Mutational analysis of a nanobody designed against a putative Se/S carrier protein

The target was the putative Se/S carrier protein-like domain-containing protein from Thermacetogenium phaeum.

Target sequence: MADGGGSFAVTVFTFPSTHYALKAEKICQEAGVKALLIPLPRDIRADCGLALILRPAMRLRAEELLKGQDVRWDGVHQLAGEGRQGRMWKNLLADPGEGE

Starting nanobody, numbered sequentially along the chain: QVQLVESGGGSVQAGGSLRLSCAASGYTYKPGLVAWFRQAPGKGDERVAVILIFLNRTNYADSVKGRFTISQDNAKNTVYLQMNSLKPEDTALYYCASIQMDPGFGLKDNWGQGTQVTVSS

All structures were computed rather than measured, and every statement about binding is a prediction drawn from a modelled interface.

The first variant combined P31D in CDR1 with D109N in CDR3. The starting nanobody could not be placed reliably on the target, so neither original residue had assignable contacts. Computed binding went up sharply, and the variant became the template for further mutation. N109 hydrogen-bonded to target Q85 and lay against Q85 and M88 on a helix, whereas D31 only grazed target P39. A neutral amide may have suited this partly nonpolar surface better than a carboxylate, although the two mutations were not tested separately.

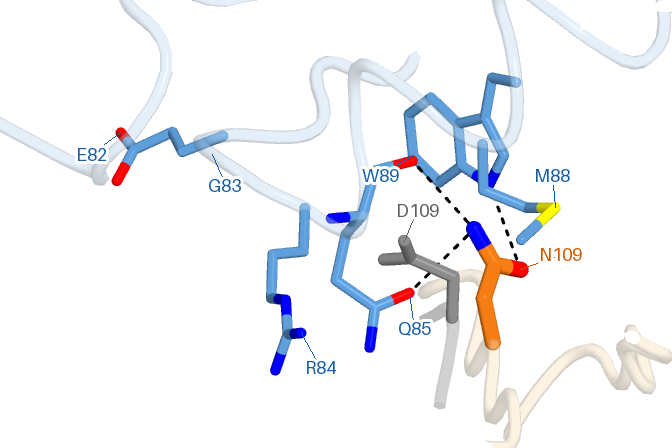
D109N near target Q85, M88 and W89, with the old side chain in gray, the new one in orange and target residues in blue. These views use one predicted model apiece and draw its polar contacts as dashes; only those that persist from model to model count as bonds in the text.

I99P altered a CDR3 isoleucine that rested on target M88 and L92. The variant ranked lower and was set aside. Proline touched both residues and also target W89, but binder F37 and W111 lost their contacts with the helix, and N109 lost a backbone hydrogen bond to it. The rigid ring probably shifted the loop at its neighbours' expense.

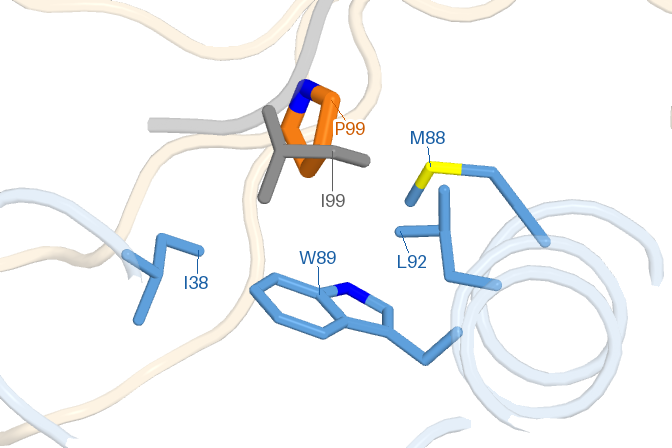
I99P with target I38, M88, W89 and L92.

D31E lengthened the CDR1 aspartate that lay just within reach of target P39. Computed binding was essentially unchanged, and D31 was retained. The glutamate formed a salt bridge with target R42, whose benefit may have been offset by the cost of desolvating and ordering two flexible, charged side chains.

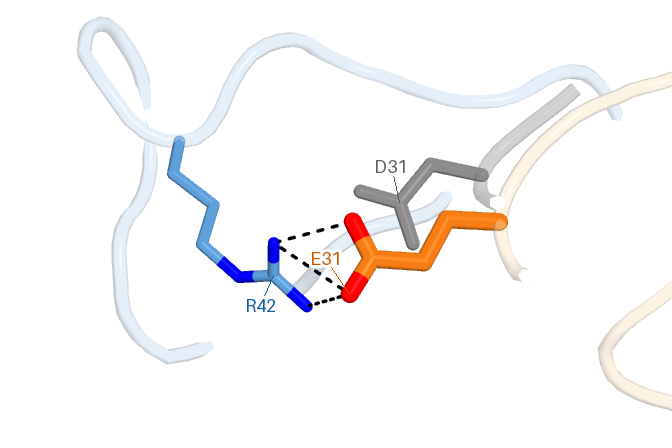
D31E beside target R42.

I99G and D102Y were introduced together in CDR3, where I99 met target M88 and L92 and D102 skirted target P41 and I44. By the model, this variant was far less likely to bind, and it was discarded. No reliable complex emerged. Glycine would remove a hydrophobic side chain and loosen the backbone, but the bulky tyrosine could also have been responsible.

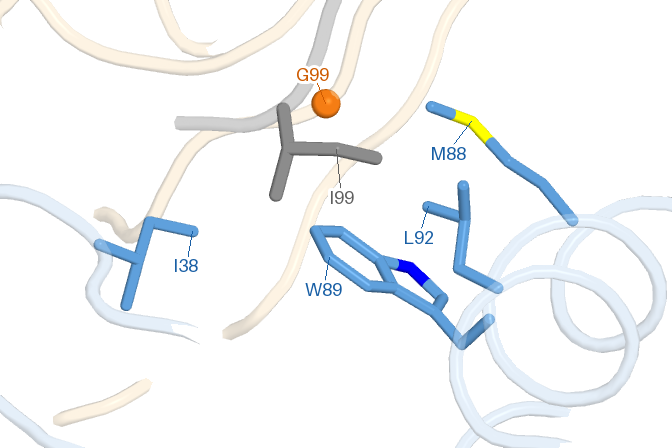
I99G with target I38, M88, W89 and L92.

A97I enlarged an alanine at the base of CDR3 that sat against target M88. It ranked far below the template, so alanine stayed. The model found no dependable placement for the nanobody, which suggested that there was too little room beside the methionine for a branched side chain.

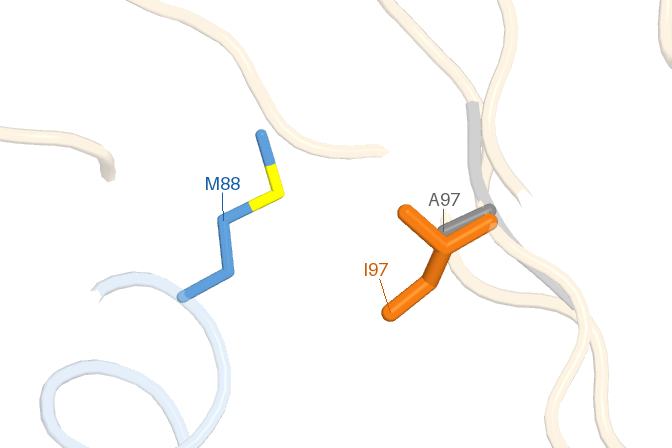
A97I beside target M88.

K108Q removed the charge from a CDR3 lysine in marginal contact with target Q85. The ranking hardly moved, and the template was left as it was. Glutamine brushed target Q85 and W89, while binder I99 lost contact with target L92. Position 108 seemed too peripheral for this exchange to matter.

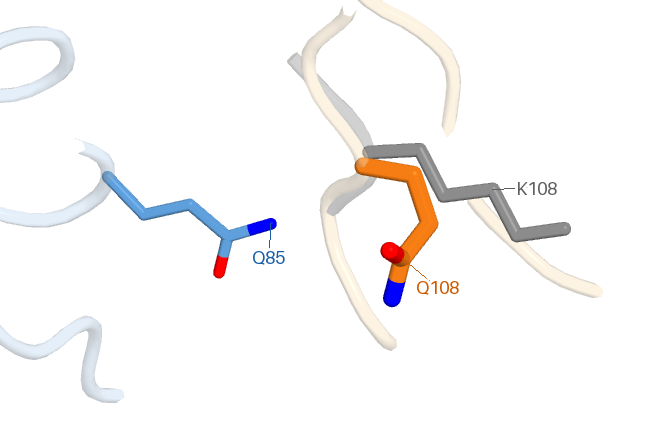
K108Q beside target Q85.

The next variant paired L52F in CDR2 with F105R in CDR3. L52 had rested on target P39, and F105 on target T14, I44 and H77. Computed binding fell steeply, and neither mutation was kept. The complex could no longer be modelled with confidence. Crowding at position 52 or a charge in the largely nonpolar site around position 105 might have explained this, but their effects could not be separated.

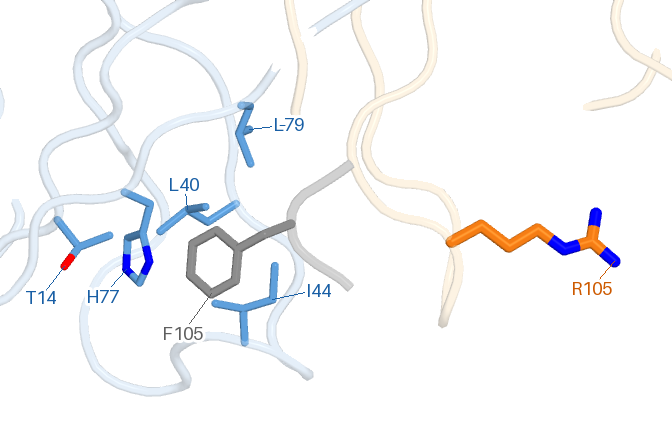
F105R laid onto the template's pose, with target T14, L40, I44, H77 and L79.

M101I replaced a CDR3 methionine that lay across target V12, I38, L40 and P41. The modelled interaction got stronger, and this variant became the template. Isoleucine kept V12, I38 and L40 and reached L79 in place of P41. Binder L33, N59 and L107 gained contacts with target I38, L36 and A80, respectively, although some contacts with target T14 and Q85 were lost. A compact, less flexible side chain probably fitted these hydrophobic strands better.

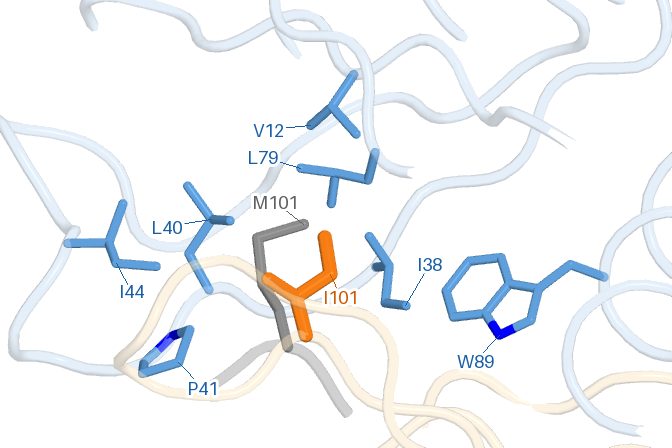
M101I among target V12, I38, L40, P41 and L79.

I99T placed a hydroxyl at a position where isoleucine now touched target W89 and L92. The variant ranked much lower and was dropped. It gave no trustworthy binding geometry. Threonine retains the branching of isoleucine but is smaller and more polar, so this single mutation pointed to a need for hydrophobic bulk against the helix.

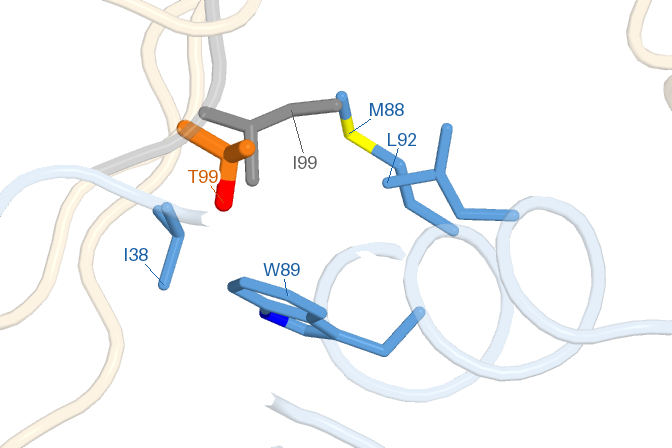
I99T with target I38, M88, W89 and L92.

L52D put an acid in place of the CDR2 leucine covering target L37 and P39. Computed binding went down, and leucine was retained. Aspartate made only glancing contact with L37. New contacts appeared elsewhere, including a hydrogen bond from binder R47 to the backbone of target N91, but binder F37 and N59 parted from target L92 and L36. The short, charged side chain was presumably a poor cover for this nonpolar strand.

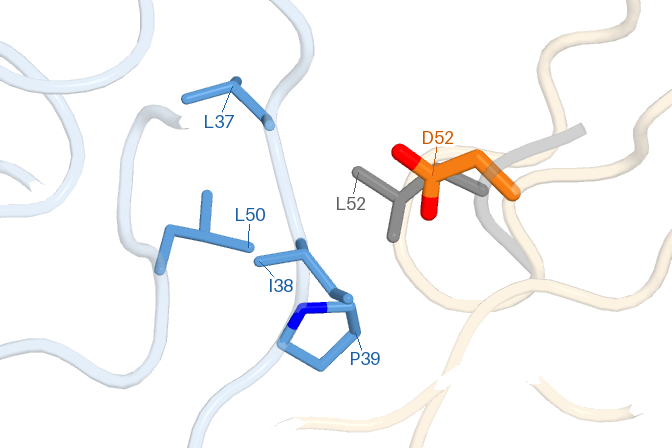
L52D with target L37, I38, P39 and L50.

L33D made the same substitution in CDR1, at a leucine lying against target I38. The modelled interaction became much weaker, and the mutation was rejected. Aspartate still touched I38, but binder N59 lost target L36 and N109 lost its hydrogen bond to the backbone of target Q85. Added helix contacts from binder Y95 and W111 did not compensate. The likely penalty was the burial of a carboxylate against a hydrocarbon side chain.

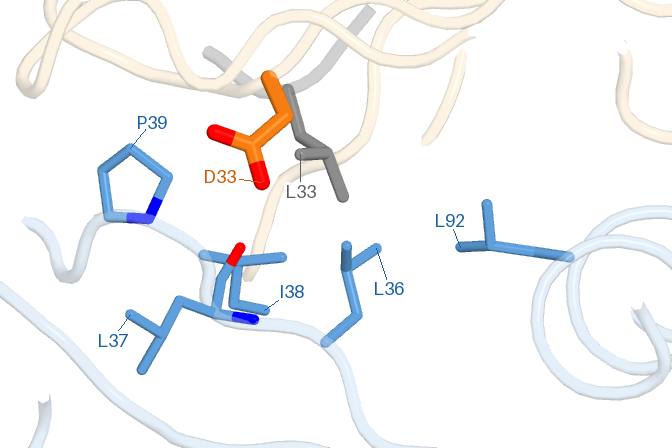
L33D with target L36, I38, P39 and L92.

L52R introduced a positive charge at the leucine over target L37 and P39. This variant was less likely to bind, by the model, and was not carried forward. Arginine formed a salt bridge with target E25, touched L36 and hydrogen-bonded to the backbone of L37, while binder D45 and R47 gained hydrogen bonds to target N91. However, binder F37, N59 and N109 lost interactions with target L92, L36 and Q85. The new polar bonds apparently did not repay the loss of the fit that leucine supported.

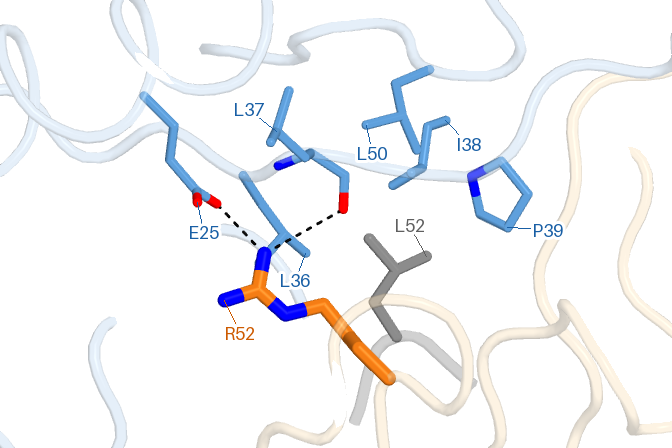
L52R with target E25, L36, L37 and P39.

I99L exchanged the isoleucine beside target W89 and L92 for its isomer. The variant ranked higher and was adopted as the template. Leucine lay against target M88 and W89, binder L107 reached target V10, and W111 regained target Q85, although N109 lost contact with M88. Moving the branch point away from the backbone may have improved the fit to the helix while preserving the hydrophobic bulk that proline and threonine had reduced.

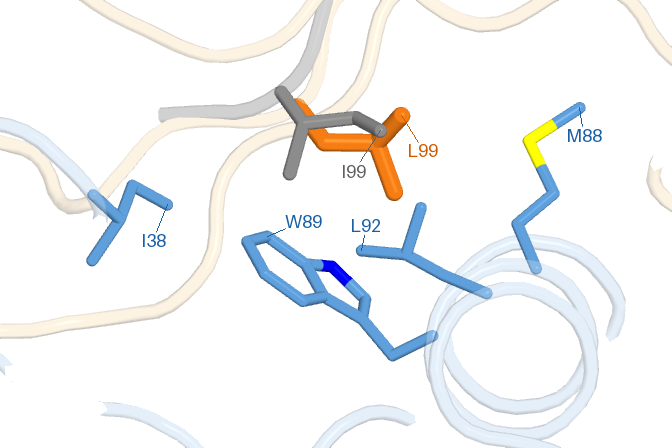
I99L with target I38, M88, W89 and L92.

L99V and L107W were then combined in CDR3. L99 had touched target M88 and W89, and L107 had touched target V10, L79, A80 and W89. Computed binding dropped markedly, so both leucines stayed. Valine met W89 and L92, while tryptophan kept the old partners of position 107, added G81 and Q85, and hydrogen-bonded to the backbone of A80. In CDR2, however, V50 and F54 lost target L92 and L50. The large ring may have displaced the nanobody, or valine may have been too short; either way, a broader local contact did not make a better predicted interface.

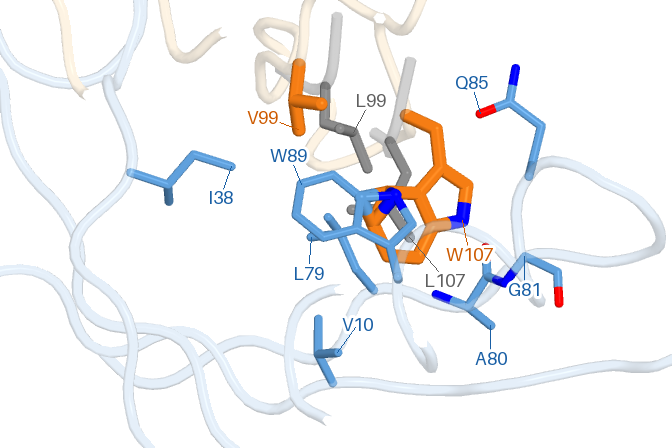
L107W and L99V with target V10, I38, L79, A80, Q85 and W89.

F105N removed the CDR3 aromatic ring that sat among target I44, H77 and L79. The modelled interaction weakened, and phenylalanine was kept. Asparagine made no lasting contact with the target, and nearby binder P103 came away from target P41. A small polar side chain seemed unable to hold this part of the loop against the surface.

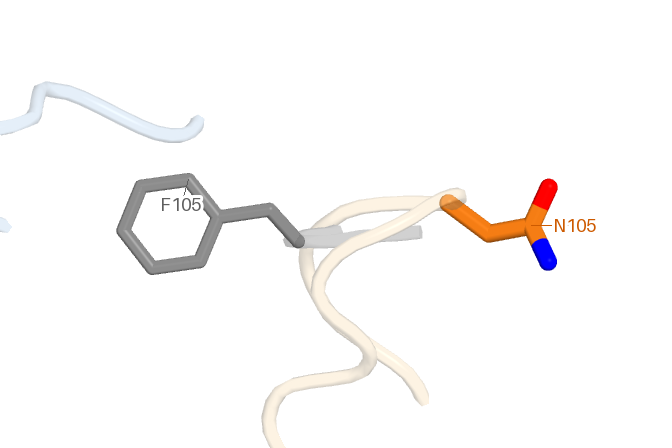
F105N with the template laid onto the variant's pose and no target residue near enough to be drawn.

G32E in CDR1 was paired with F54S in CDR2. G32 had grazed target P39, and F54 had leaned on target L50. By the model, the variant was more likely to bind, and it became the template. Both new residues only brushed P39. Elsewhere, binder D31 settled onto P39, V50 reached target L36 and N109 gained a hydrogen bond to target Q85, while W111 lost its contact with Q85. The mutated residues' own contacts did not explain the gain, which may have been indirect and could not be assigned to either alone.

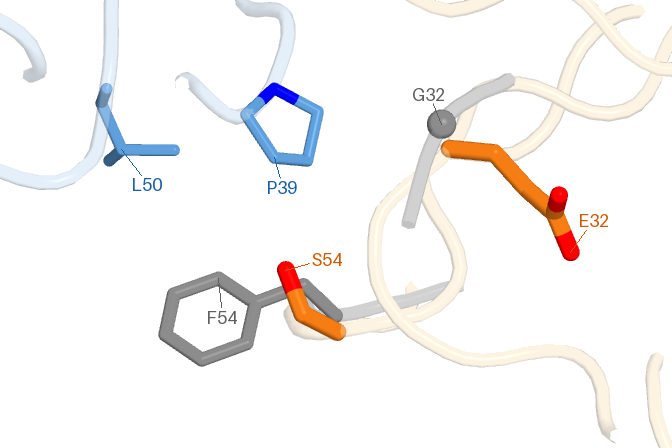
F54S and G32E with target P39 and L50.

I101Y placed an aromatic ring at the CDR3 isoleucine contacting target V12, I38 and L40. The variant ranked far lower and was not retained. Tyrosine kept those partners, added target L79 and formed a main-chain hydrogen bond with target P39. Binder L52 and P103 also gained contacts, but D31 lost P39 and V50 lost target L36 and L92. The ring was probably too large to fit without disturbing CDR1 and CDR2.

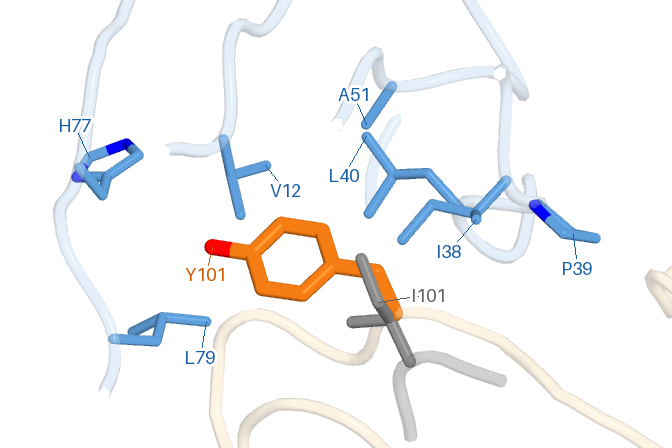
I101Y among target V12, I38, P39, L40 and L79.

The best design overall carried P31D, G32E, F54S, I99L, M101I and D109N. It ranked far above the starting nanobody, and its interface was predicted with confidence.

Final sequence: QVQLVESGGGSVQAGGSLRLSCAASGYTYKDELVAWFRQAPGKGDERVAVILISLNRTNYADSVKGRFTISQDNAKNTVYLQMNSLKPEDTALYYCASLQIDPGFGLKNNWGQGTQVTVSS

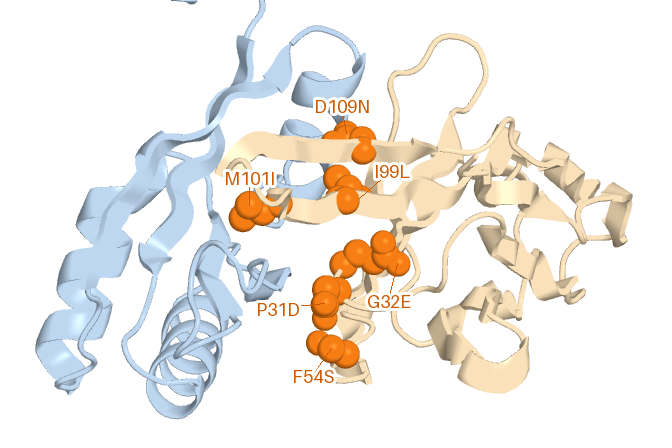
The final complex, with the target in pale blue, the nanobody in pale orange and side chains that differ from the start as orange spheres.

Taken together, the predictions favored a largely hydrophobic binder surface spanning a target helix and the neighbouring strands. Against helix residues M88, W89 and L92, they preferred a small alanine at binder position 97 and leucine at 99, supported by L107 and framework residues F37, Y95 and W111. A neutral amide at 109 supplied hydrogen bonds to target Q85 and W89, although its contribution was never isolated. Over the strands and adjoining loop, the preferred binder residues were isoleucine at 101 against target V12, I38 and L40, leucines at 33 and 52 along target L37 to P39, and phenylalanine at 105 against target I44, H77 and L79.

The predictions disfavored an acid at binder position 33, either charge at 52, smaller or polar residues at 99 and 105, and added bulk at 97 or 101. Conservative changes at the peripheral positions 31 and 108 made little difference. Binder R57 paired with target E25 in the final model, but the salt bridges introduced at 31 and 52 brought no improvement. What the model favored was nonpolar side chains sized to their sites, with polar bonds that left this fit undisturbed.